Side-chain swaps in a nanobody against a flagellar biosynthesis protein

The target is a flagellar biosynthesis protein from Eubacteriales.

Target sequence: MTKIGADFETLLKEQLDKNSGIDKNGGLQFSKHAKERVAQRGIELTPKLMTDLNNAVDKASKKGAKDIVVFDMLNAFIVNVPNKTVVTTMSGNEMRDNVFTNIDAAVIL

Starting nanobody, numbered sequentially along the chain: EVQLQESGGGLVQAGGSLRLSCAASGSTSSIQVMGWYRQAPGKQREVVAVILRDGSTNYVDSVKGRFTISRDNAKNTVYLQMNSLKPEDTAVYYCNVIGNRGGYYMEWGKGTLVTVSS

All structures and binding effects described here are computed, and none has been measured.

1. Is Q32->S + M106->S a gain-of-affinity change to the starting nanobody, our first reference? No, predicted affinity falls. In the reference, Q32 in CDR1 hydrogen-bonds to target N102 and the backbone of target T101 and I103, while M106 in CDR3 rests against target M90 and S91. Serine may be too short for either job, but the variant cannot be placed reliably on the target.

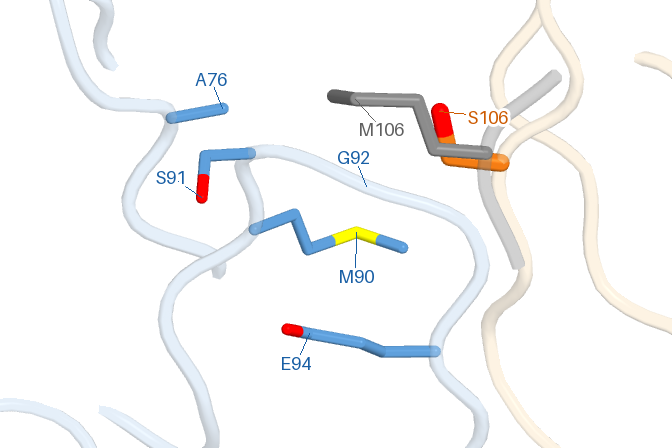
Binder M106->S near target M90, S91 and G92, with the old side chain gray, the new one orange and target residues blue. The close-ups each come from a single predicted structure, whose polar contacts are dashed; some don't hold up in repeat predictions, and the text doesn't count them.

2. Does L52->Y + N100->L hurt binding? Yes, it is predicted to hurt badly. Binder L52 originally touches target A105 and A106, and N100 hydrogen-bonds to the backbone of target V99 and T101. Leucine's side chain cannot make those bonds, and tyrosine may crowd the alanines, though no dependable structure emerges to show either effect.

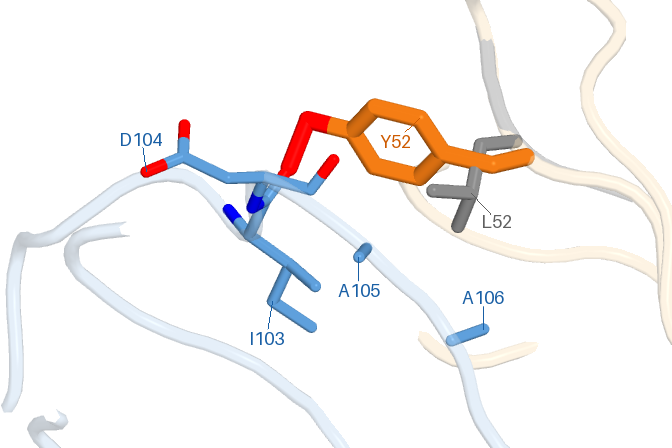
Binder L52->Y beside target I103, D104, A105 and A106.

3. Could you check whether N100->R gives the target a stronger partner than the reference? No, a weaker one is predicted, with an uncertain binding position. This lone swap suggests that asparagine's compact amide suits the target backbone at V99 and T101 better than a long, charged side chain does.

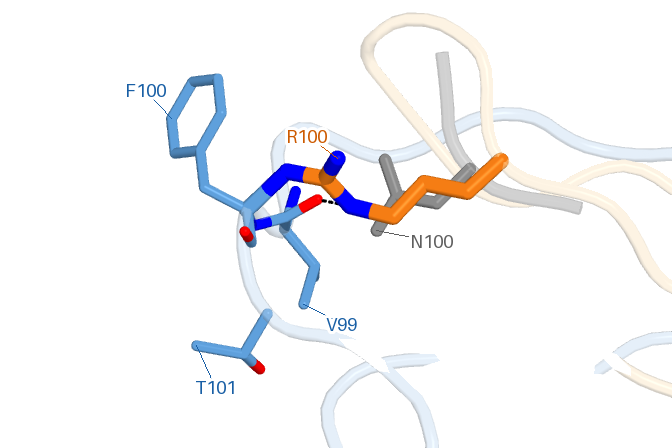
Binder N100->R beside target V99, F100 and T101.

4. Would trading the reference for L52->A + G102->R improve our hit? Yes, it is a predicted improvement and becomes the reference. A52 gives up leucine's hold on target A105 and A106. R102 makes a backbone-to-backbone hydrogen bond with target N98, in a stretch that glycine only grazed. Binder V33 also gains contact with target F71 and A106, and Y104 a backbone bond with target R96. Neither swap can be credited alone.

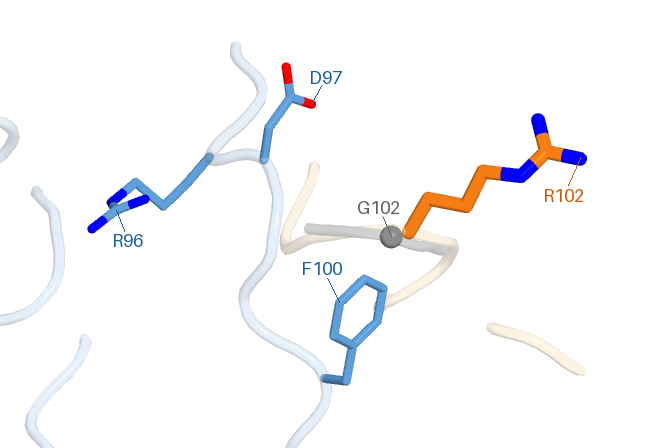
Binder G102->R beside target R96, D97 and F100.

5. Can I make Q32->W + R102->F without losing binding? No, binding is expected to drop sharply. Tryptophan replaces a glutamine that bonds to target N102 and the I103 backbone, and phenylalanine replaces the residue paired with target N98. Large rings may fit poorly along this loop, but the modelled complex is too uncertain to tell.

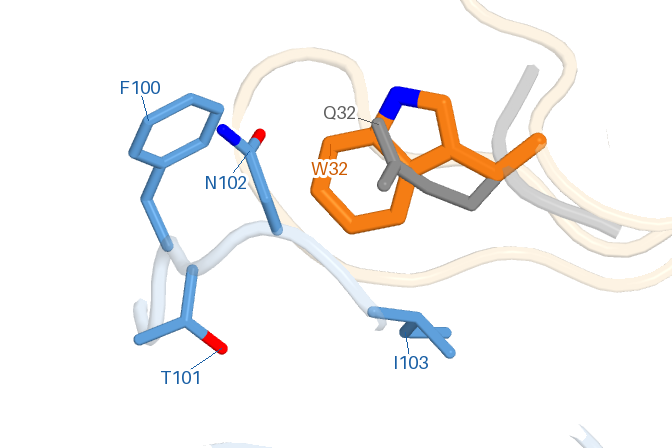
Binder Q32->W beside target F100, T101, N102 and I103.

6. What consequence does Q32->S + N58->F have for binding? Predicted binding becomes much weaker, with no trustworthy arrangement of the chains. Serine may fall short of target N102 and I103, while phenylalanine adds bulk where binder N58 already lies against target V107 and I108. Either could be responsible.

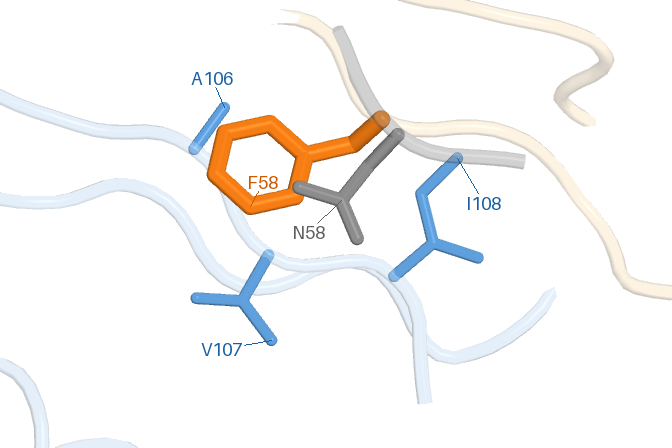
Binder N58->F beside target A106, V107 and I108.

7. Is Y104->L a gain-of-affinity swap? Yes, computed affinity improves, and this variant becomes the reference. Leucine keeps tyrosine's nonpolar contacts with target I78, M90 and V99, and its backbone pairs with that of V99. The gain comes despite lost hydrogen bonds, including tyrosine's to target D67 and T101. A smaller aliphatic side chain probably settles more easily into this hydrophobic patch.

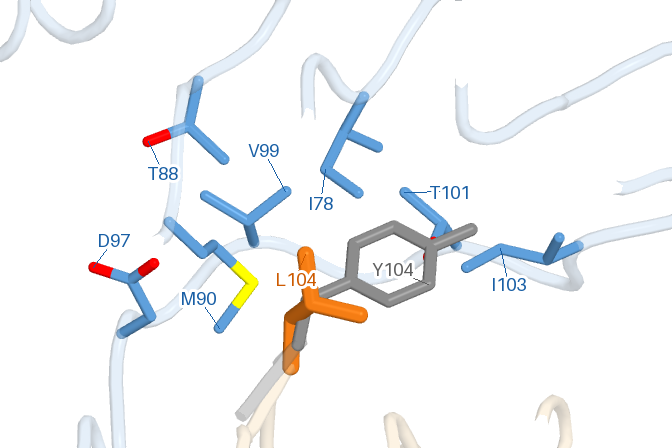
Binder Y104->L among target I78, M90, V99, T101 and I103.

8. Does V33->A + N100->T hurt binding? Yes, severely in the prediction, which finds no convincing bound position. In the reference, V33 touches target F71, I103 and A106, and N100 bonds to the target T101 backbone. Alanine offers less nonpolar surface, and threonine may lack the reach for that bond.

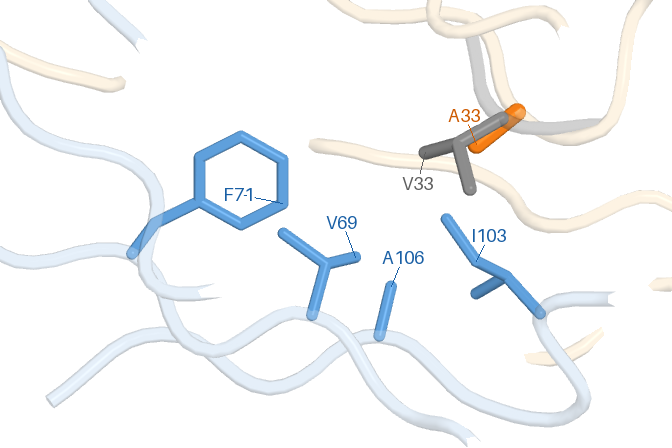
Binder V33->A, laid onto the earlier design's pose, near target V69, F71, I103 and A106.

9. Does A52->L + S56->T give the target a stronger partner than the reference? Yes, a stronger one is predicted, and both swaps are carried forward. The restored leucine again meets target A105 and A106, while position 56 makes no lasting contact as either residue. Binder R45 gains a backbone bond with target L74 and binder V60 reaches target I108, although binder Q32 and V33 lose some contacts. Leucine's packing is a plausible cause, but threonine could contribute indirectly.

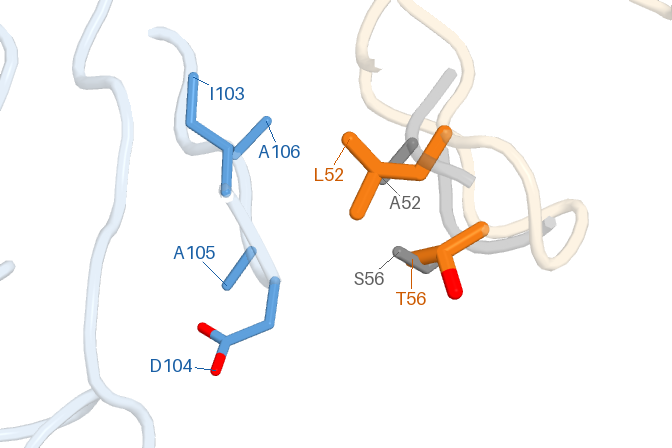
Binder A52->L + S56->T with target I103, D104, A105 and A106.

10. Would replacing the reference with R53->I + Y105->F improve our hit? No, it is modelled as a lateral change, so the reference stays. Binder position 53 has no steady partner before or after. Either ring at 105 lies against target M95, suggesting that the tyrosine hydroxyl adds little.

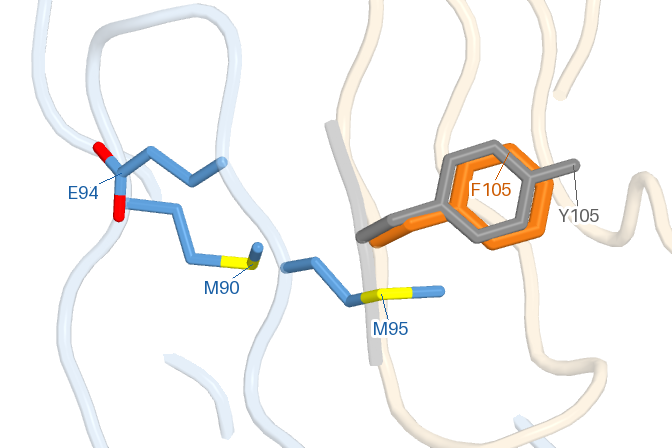
Binder Y105->F beside target M90, E94 and M95.

11. Can I order L52->S + I98->G without worrying about binding? No, a large loss is predicted, and the variant has no well-defined placement. The swaps remove the leucine that covers target A105 and A106 and the isoleucine that meets target F71. Lost hydrophobic packing is a likely reason, and glycine may also loosen CDR3.

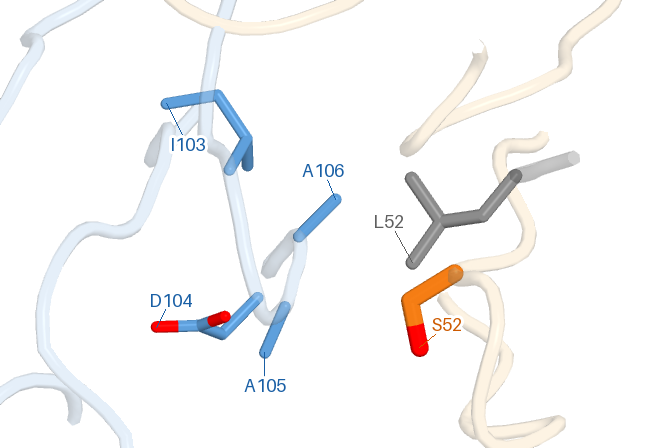
Binder L52->S beside target I103, D104, A105 and A106.

12. What does M106->L do to binding? Modelled binding becomes weaker. Leucine retains contact with target M90 and S91 and the backbone bond with target E94, but no longer touches target G92. Binder N100 and R102 also lose bonds to target T101 and N98, respectively. A branched side chain may seat CDR3 less well than flexible methionine.

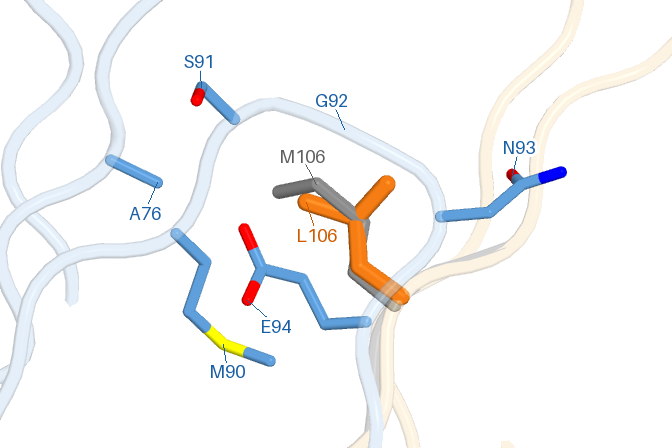
Binder M106->L beside target M90, S91, G92 and E94.

13. Is Y59->L + M106->N a gain-of-affinity pair? No, it reduces predicted affinity. Binder position 59 only brushes target I108 either way. N106 still touches target M90 and bonds to the target S91 backbone, but loses methionine's packing against target S91 and G92 and its backbone bond with target E94. The polar contact may be a poor trade, though its effect is not isolated.

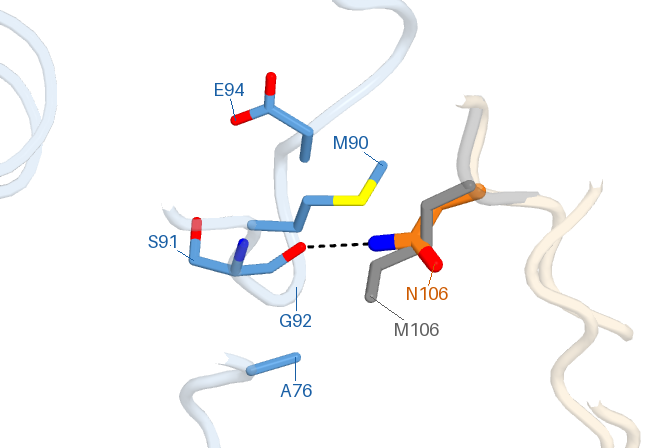
Binder M106->N beside target M90, S91, G92 and E94.

14. Does N100->W + M106->Q hurt binding? Yes, the computed loss is large, and no reliable complex forms in the model. Tryptophan is unlikely to reproduce asparagine's bonds to target V99 and T101. Glutamine is about as long as methionine but would bring a polar tip toward target M90.

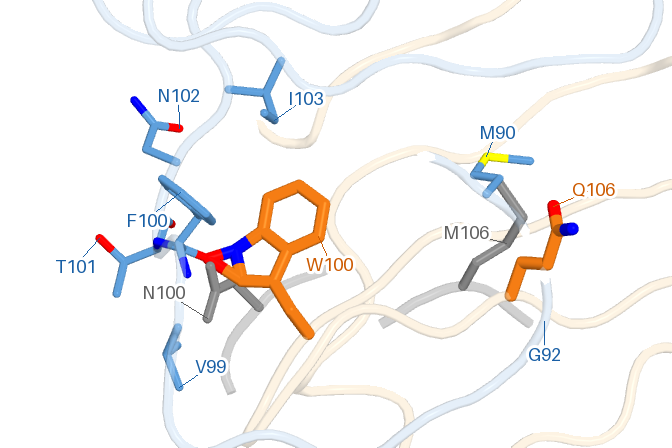
Binder N100->W + M106->Q with target M90, G92, V99, F100 and T101.

15. Would V50->F give the target a stronger partner? No, the prediction is for a far weaker one. Phenylalanine keeps valine's contacts with target F71 and I108 and adds target A106 and V107. However, binder R45 loses its backbone bond with target L74, and binder N100 loses its contacts with target V99 and F100. The larger ring may wedge other parts of the interface apart.

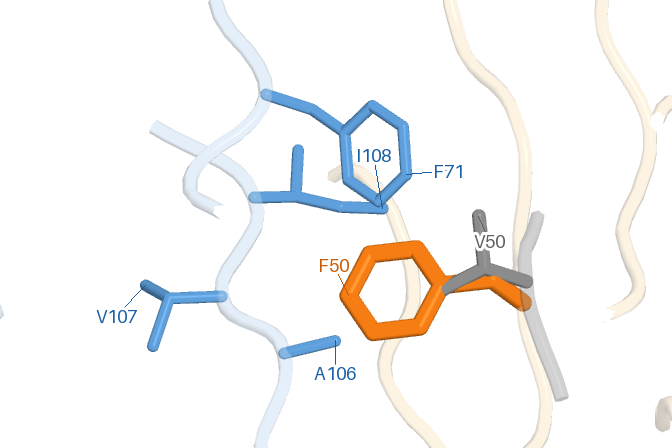
Binder V50->F among target F71, A106, V107 and I108.

16. Would moving from the reference to M106->H improve our hit? No, it is a major predicted setback. Histidine still meets target M90 and S91 but leaves G92, and its backbone bond shifts from target E94 to M95. Binder Q32 and N100 lose bonds to the target backbone at T101 and V99, respectively, suggesting that the rigid ring disturbs the fit well beyond its own site.

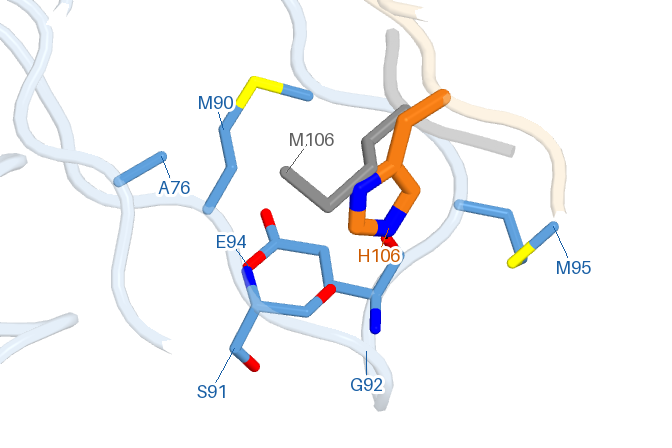
Binder M106->H beside target M90, S91, G92, E94 and M95.

17. Can I introduce N100->L + L104->F without losing binding? No, binding is expected to fall steeply. Leucine removes the amide that bonds to target V99 and T101, and phenylalanine returns an aromatic ring to the site facing target I78 and M90. The variant's placement is unreliable, so contacts cannot show which matters more.

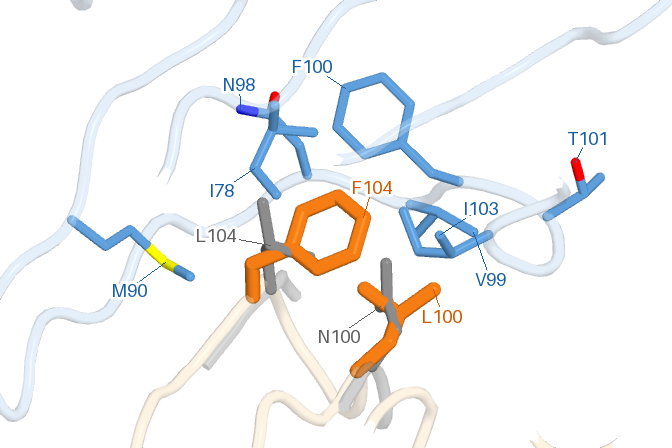
Binder N100->L + L104->F with target I78, M90, V99, F100 and T101.

The best design overall is variant 9, which differs from the start by S56->T + G102->R + Y104->L. It is predicted to bind far better than the starting nanobody, and its interface is modelled with confidence.

Final sequence: EVQLQESGGGLVQAGGSLRLSCAASGSTSSIQVMGWYRQAPGKQREVVAVILRDGTTNYVDSVKGRFTISRDNAKNTVYLQMNSLKPEDTAVYYCNVIGNRRGLYMEWGKGTLVTVSS

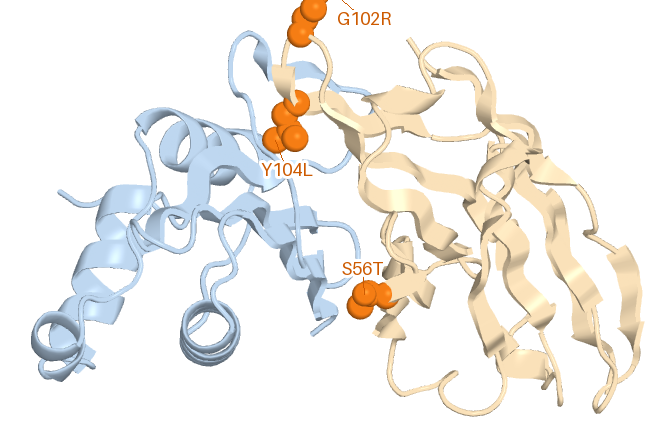
The whole final complex, with the target pale blue, the binder pale orange and the side chains that differ from the start as orange spheres.

What does this target want from a binder? The predictions favor a closely fitted hydrophobic surface. Binder Y37, V47, V50 and I98 gather around target F71, binder L52 covers target A105 and A106, and framework residues including R45 and W108 meet target L74. In CDR3, they favor leucine over tyrosine at 104, against target I78 and M90, and flexible methionine at 106, against target M90, S91 and G92.

They also favor hydrogen bonds along the target's E94 to I103 stretch, made by the amides of binder Q32 and N100 and the backbone of binder R102, L104 and M106. Binder positions 53 and 105 appear more tolerant. The clearest things to avoid are phenylalanine at 50, arginine at 100, and leucine or histidine at 106, each unfavorable on its own. Paired swaps also argue, less directly, against replacing either amide or shrinking binder V33 and I98.